# Nanobody mutations at the PqqD interface

The target is coenzyme PQQ synthesis protein D (PqqD) from Methanobacterium.

Target sequence: MNKIYDISSLVVADDVVSCNLDDEVAILNTQSGIYYGLDPIGAKIWNSLQKPCSISDLIELILEEYDVEEERFKTDLLDLVNDLKEKGLVKVNVSN

Starting nanobody, numbered sequentially along the chain: QVQLVESGGGSVQAGGSLRLSCAASGYISSIAVVGWFRQAPGKEREGVAALFIEPGKTYYADSVKGRFTVSLDNAKNTVYLQMNSLKPEDTALYYCAAYLKPPGLDSLAEGKGYWGQGTQVTVSA

In silico complex, binder last:
Amino acid sequence: MNKIYDISSLVVADDVVSCNLDDEVAILNTQSGIYYGLDPIGAKIWNSLQKPCSISDLIELILEEYDVEEERFKTDLLDLVNDLKEKGLVKVNVSN
Amino acid sequence: QVQLVESGGGSVQAGGSLRLSCAASGYISSIAVVGWFRQAPGKEREGVAALFIEPGKTYYADSVKGRFTVSLDNAKNTVYLQMNSLKPEDTALYYCAAYLKPPGLDSLAEGKGYWGQGTQVTVSA
């Protein structure tokens, strides 16, 4: 399967709304009608995705603020991003 | 464990107004979000409005902004959708949904949602 890897930036999808509750975030996908929550680190990532942001930018952001093991975090971040894409919560940022 | 009952639907002429009600009962203290959705025949269901109960943040789809208003009456445990300047394109079965806070602490957790039976809104030209 020849699939173009998503190496460009990511941003919150259209028709997805969210609200911070303390250090967590609540997310409603208005297309699917499915509601999600993110823990504090996930919420930080989500809030950064309100504007286009690359995987490298997200790694740098979290490693600067949190004392997490870098390689484990990279793996967890990729899993989260893939899950967000599968749920229709983020999209690849299209230029312009 | 949470039951939602919509009411207030009916038929109106274009330009008219209706107010939908979504009355909640049961274990309602954990409800974090209430959403209004609609589905016209042959179309996908779409979200039209939502209320995040804390901090009271609202959302409206572009197609209804400025015409629809969501509000909450805590004393009656009822969420309203005020629909003004109705258009034939607003004709649909309208549902409310209530979402509980997610129970998990995983990175992405799906919250439990409850849905009402729907109330019909018909707008004639």

Every structure here is computed, and every outcome comes from scoring a modelled interface, not from measuring binding.

## The CDR3 backbone and the CDR2 patch

How does S107→G, in the nanobody's CDR3, compare with the starting design?

Prediction: The candidate scores far above it and becomes the incumbent. Serine only grazes target G37, L38 and D39, whereas glycine hydrogen-bonds to D39 through its backbone. Glycine's freedom to bend probably lets the loop turn its main chain toward the target.

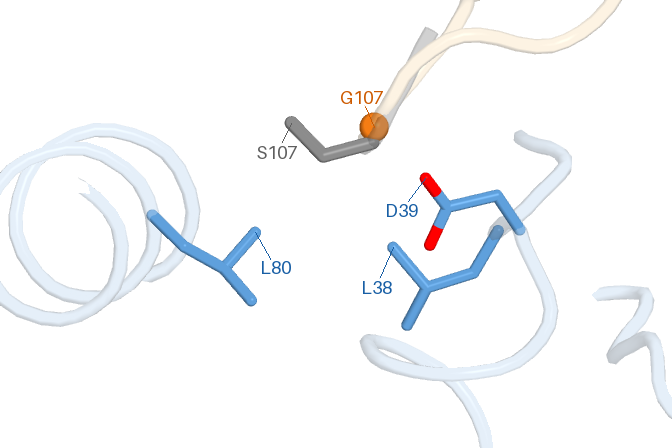
S107→G beside target L38, D39 and L80, with the old side chain in gray, the new one in orange and target residues in blue. The close-ups each come from a single predicted structure, whose polar contacts are dashed; the text counts only contacts that most of the models share.

What happens with F52→I in CDR2?

Prediction: It ranks far lower, so F52 stays. The phenylalanine lies against target V17, S18, C19 and A26, but isoleucine reaches only C19. A short, branched side chain seems unable to cover this largely nonpolar patch as a flat ring does.

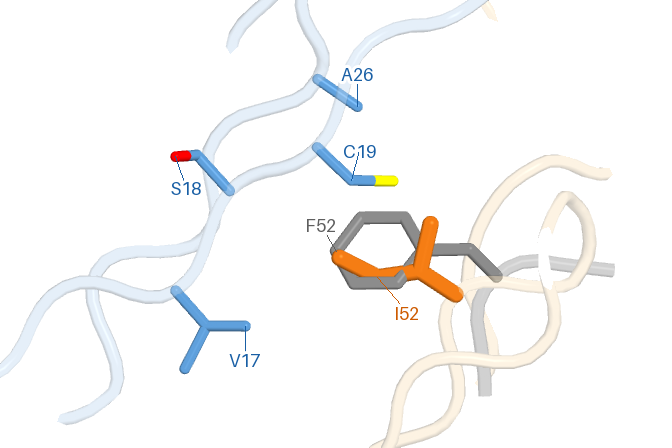
F52→I with target V17, S18, C19 and A26.

How does G111→N in CDR3 fare?

Prediction: This candidate scores below the incumbent and is dropped. The backbone hydrogen bond to target Y35 survives, and asparagine adds packing there. Elsewhere, binder E110 gains a salt bridge to target K87, but G107 loses its main-chain pairing with target D39. The added side chain may shift the loop.

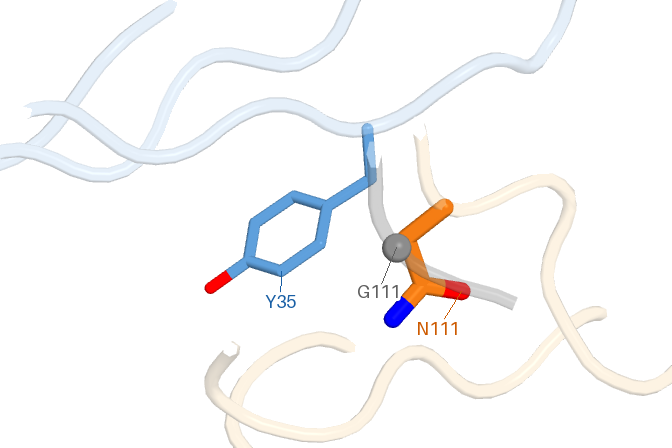
G111→N next to target Y35.

Where does F52→W place the design?

Prediction: Lower than the incumbent, which keeps F52. Tryptophan retains target V17, S18 and C19 but loses A26. It costs less than isoleucine, suggesting that the patch favors an aromatic ring and fits the smaller phenyl best.

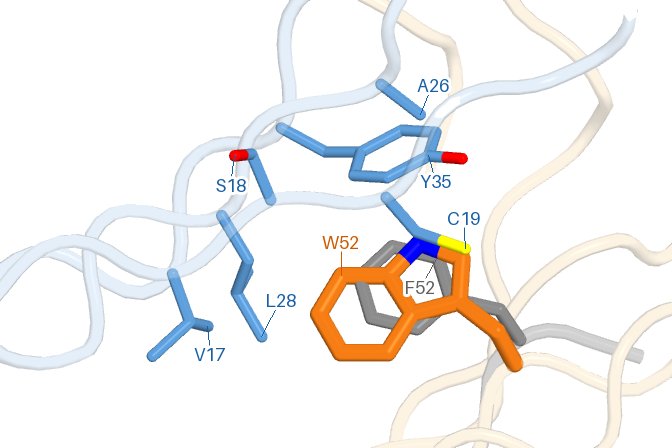
F52→W with target V17, S18, C19, A26, L28 and Y35.

What does A50→S in CDR2 do?

Prediction: The candidate ranks about level and is not kept. Alanine just brushes target L28, and serine brushes both V17 and L28, while binder F37 loses its packing against L28. The hydroxyl finds no hydrogen bond with these nonpolar neighbors, so it appears to offer little.

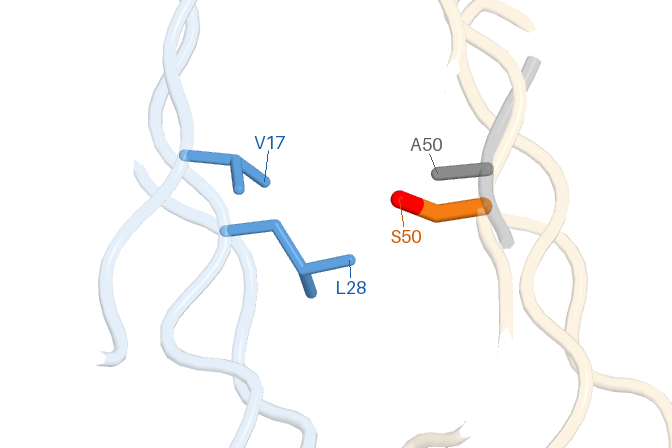
A50→S near target V17 and L28.

What follows from G111→K?

Prediction: The design scores far below the incumbent, and G111 remains. Lysine keeps the backbone bond to target Y35 and rests against that residue. Binder L100, K101 and G104 gain polar contacts with target Y35, D22 and E24, respectively. However, F52 leaves target A26, and G107 again loses its main-chain pairing with D39. The loop seems to rearrange, with new contacts failing to compensate for the old ones.

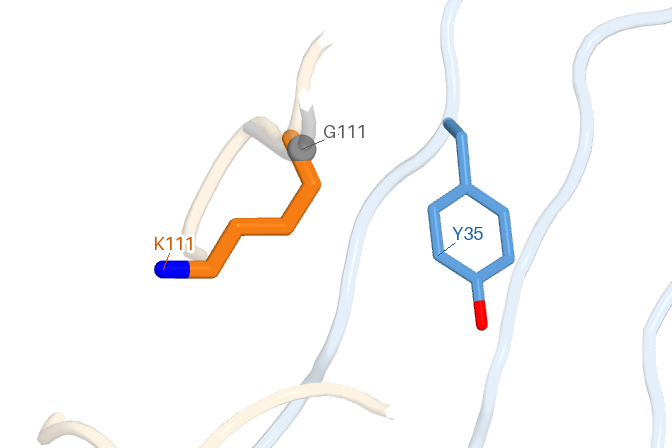
G111→K next to target Y35.

## Along CDR3

How does K101→P rank?

Prediction: It ranks higher, and the new incumbent carries both S107→G and K101→P. Lysine makes only glancing contact with target E24 and Y35, and proline only with Y35, while binder P102 stops packing against Y35. The contacts do not explain the gain. Proline may stiffen the loop in a suitable shape.

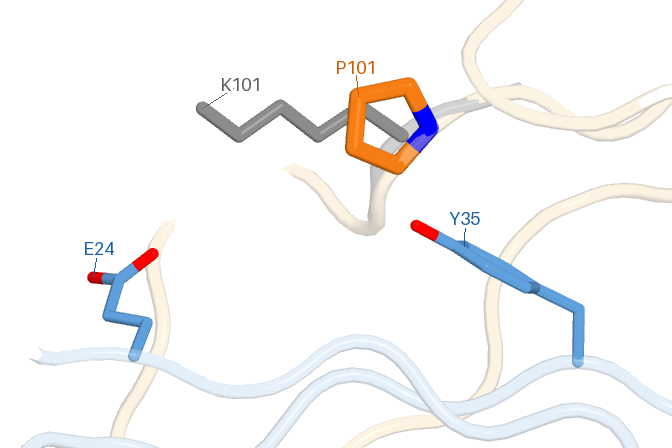
K101→P near target E24 and Y35.

With P101 in place, what is the effect of G107→S?

Prediction: The candidate scores below the incumbent, so glycine stays. Serine keeps the main-chain pairing with target D39 but loses the additional backbone hydrogen bond to it. Binder D106 no longer sits close to D39's like charge, yet that does not rescue the design. Glycine is thus favored with either residue at binder position 101.

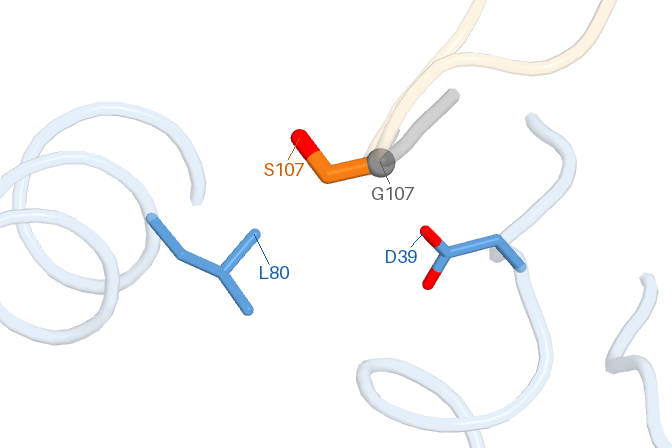
G107→S with target D39 and L80.

What about G111→I?

Prediction: It ranks far lower and is discarded. Isoleucine holds the backbone bond and packs against target Y35 and Y36, but binder F52 loses target A26 and binder Y99 loses its packing against target G33. Polar, charged and nonpolar replacements all add local contact while disrupting contacts elsewhere, which suggests there is little room for a side chain.

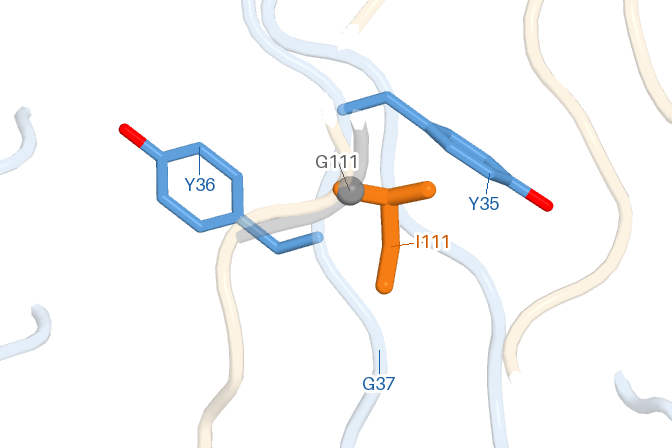
G111→I with target Y35, Y36 and G37.

Does D106→N change the ranking?

Prediction: The two designs score about the same, and D106 is retained. Aspartate lies near the negatively charged target D39, which neutral asparagine only skims. Binder P102 also loses contact with target G37. Any repulsion between the acids may be mild, or its relief may be offset by that loss.

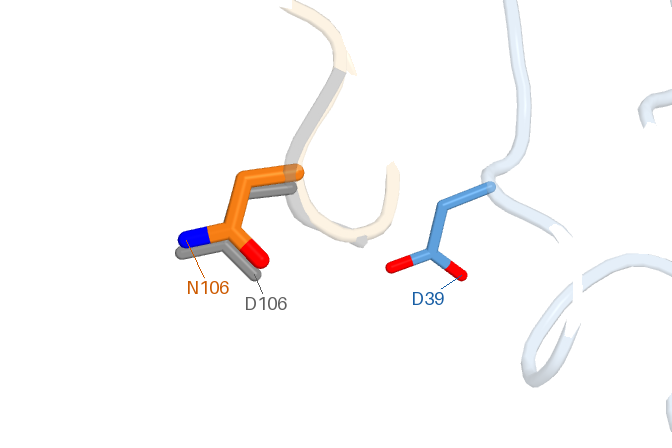
D106→N near target D39.

How does L108→Y compare?

Prediction: The candidate falls far below the incumbent, and leucine stays. L108 nestles among target Y36, L38, D83, L84 and L89, between strand and helix. Tyrosine keeps Y36, L38 and D83 but trades L84 and L89 for L80 and K87. Its longer, polar-tipped ring probably cannot settle into the hydrophobic pocket.

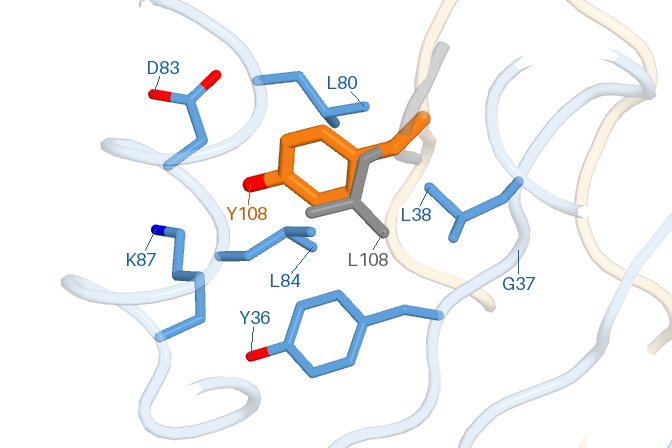
L108→Y among target Y36, G37, L38, L80, D83, L84 and K87.

## CDR2 and CDR3 side chains

What comes of Y59→T in CDR2?

Prediction: The ranking hardly moves, and the incumbent stands. Tyrosine touches target V17 and T30, while threonine keeps only V17. Binder P102 also loses target G37. The ring's reach to T30 appears dispensable.

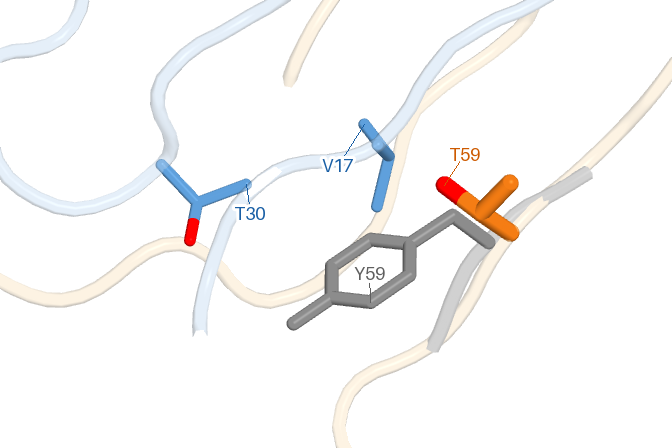
Y59→T with target V17 and T30.

How does the design respond to E110→G in CDR3?

Prediction: It scores far below the incumbent, so E110 remains. Glutamate packs against target I34 and Y36, whereas glycine has only slight contact with Y35 and Y36. Binder P102 regains target Y35, but F52 loses A26 and L105 loses E24 and G37. Since the incumbent has no salt bridge here, glutamate's value probably lies in packing and in steadying the loop.

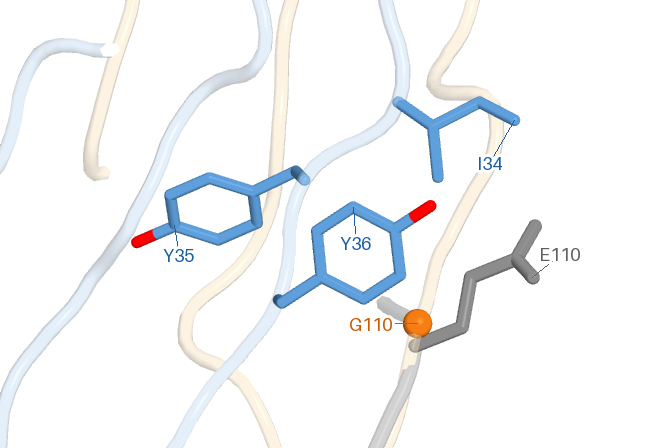
E110→G with target I34, Y35 and Y36.

Where does L105→I in CDR3 rank?

Prediction: Roughly even with the incumbent, which keeps leucine. Both side chains lie against target G37, L38 and D39. Isoleucine gives up E24, and binder P102 loses G37. This site seems to accept either branching pattern.

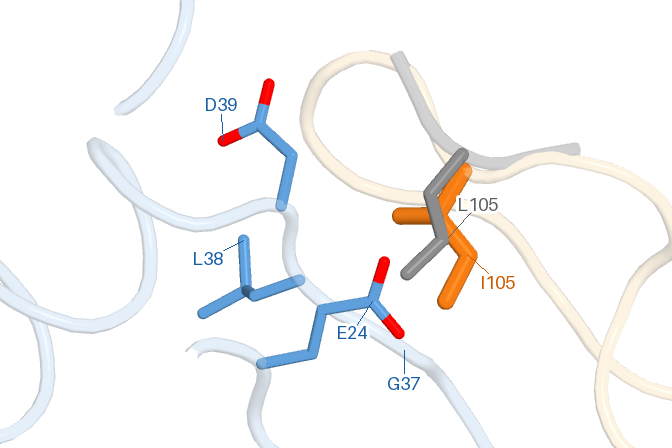
L105→I with target E24, G37, L38 and D39.

What is the outcome of F52→L?

Prediction: The candidate ranks far lower and is set aside. Leucine contacts target L21 in place of V17, S18, C19 and A26, and binder K57 comes away from C19. Together with the isoleucine result, this suggests that hydrophobicity alone cannot hold CDR2 on its patch.

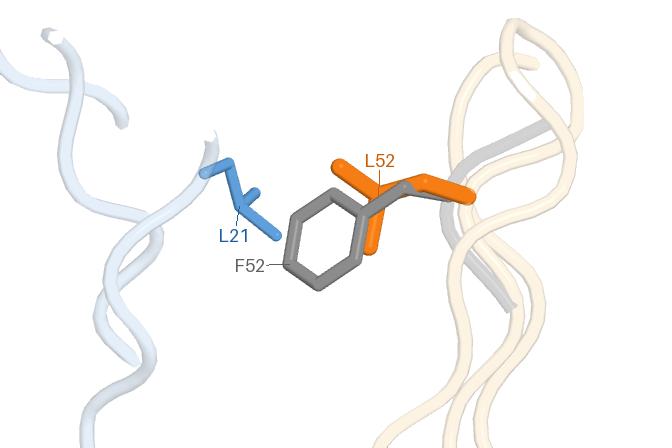
F52→L with target L21, the old binder laid onto the new pose.

How does D106→E score?

Prediction: About the same as the incumbent, so it is not adopted. Glutamate keeps the negative charge but has only marginal contact with target D39, without the close approach of like charges. As with asparagine, easing that approach brings no clear gain, so the position appears tolerant.

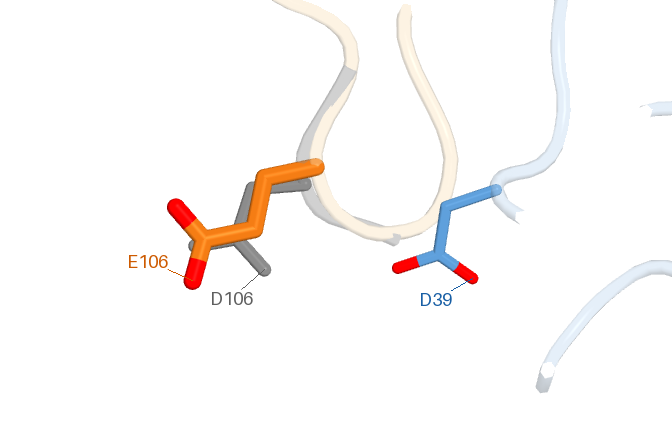
D106→E near target D39.

What does Y99→D in CDR3 bring?

Prediction: A score far below the incumbent's, leaving Y99 in place. Tyrosine packs against target L28, G33 and Y35 and hydrogen-bonds to the G33 backbone. Aspartate keeps only the Y35 contact. It is probably too short to span the site, and its charge is poorly suited to these uncharged neighbors.

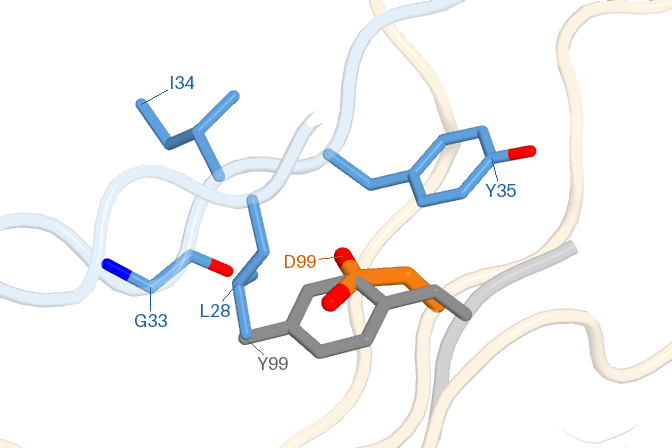
Y99→D with target L28, G33, I34 and Y35.

## The complete interface

The best design carries S107→G and K101→P. It ranks far higher than the start, and its interface is predicted with confidence.

Final sequence: QVQLVESGGGSVQAGGSLRLSCAASGYISSIAVVGWFRQAPGKEREGVAALFIEPGKTYYADSVKGRFTVSLDNAKNTVYLQMNSLKPEDTALYYCAAYLPPPGLDGLAEGKGYWGQGTQVTVSA

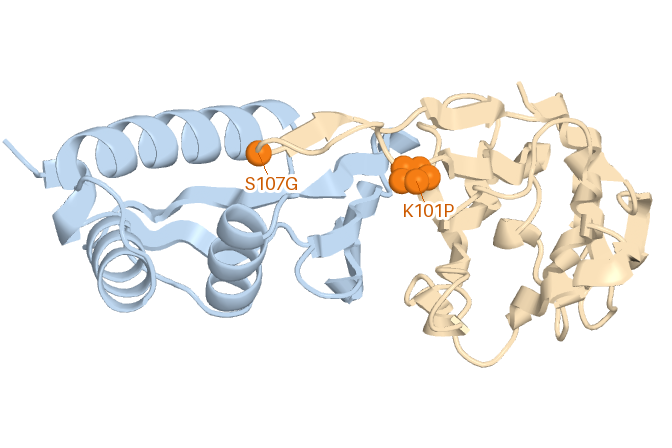
The final complex, with the target in pale blue, the binder in pale orange and side chains that differ from the start as orange spheres.

The predictions favor a CDR3 whose backbone runs along the target, with binder G111, A109 and G107 hydrogen-bonding to target Y35, G37 and D39, respectively. Glycine is preferred at 107 and 111, and proline over lysine at 101, probably for the shape they give the loop.

The favored binder side chains are a phenyl ring at 52 for target V17, S18, C19 and A26, and tyrosine at 99 for target L28, G33 and Y35. Leucine at 108 suits the pocket lined by target L38, L84 and L89, and glutamate at 110 covers target I34 and Y36. Binder positions 50, 59, 105 and 106 tolerate the mutations tried. Framework F37, R45, G47 and W115 contact the target around T30 to G33, but their importance is untested.

The predictions argue against adding a side chain at 111, removing the one at 110, enlarging 108, putting a short acid at 99, or replacing F52 with an aliphatic residue or a larger ring. They also caution against gaining new contacts at the expense of the established fit.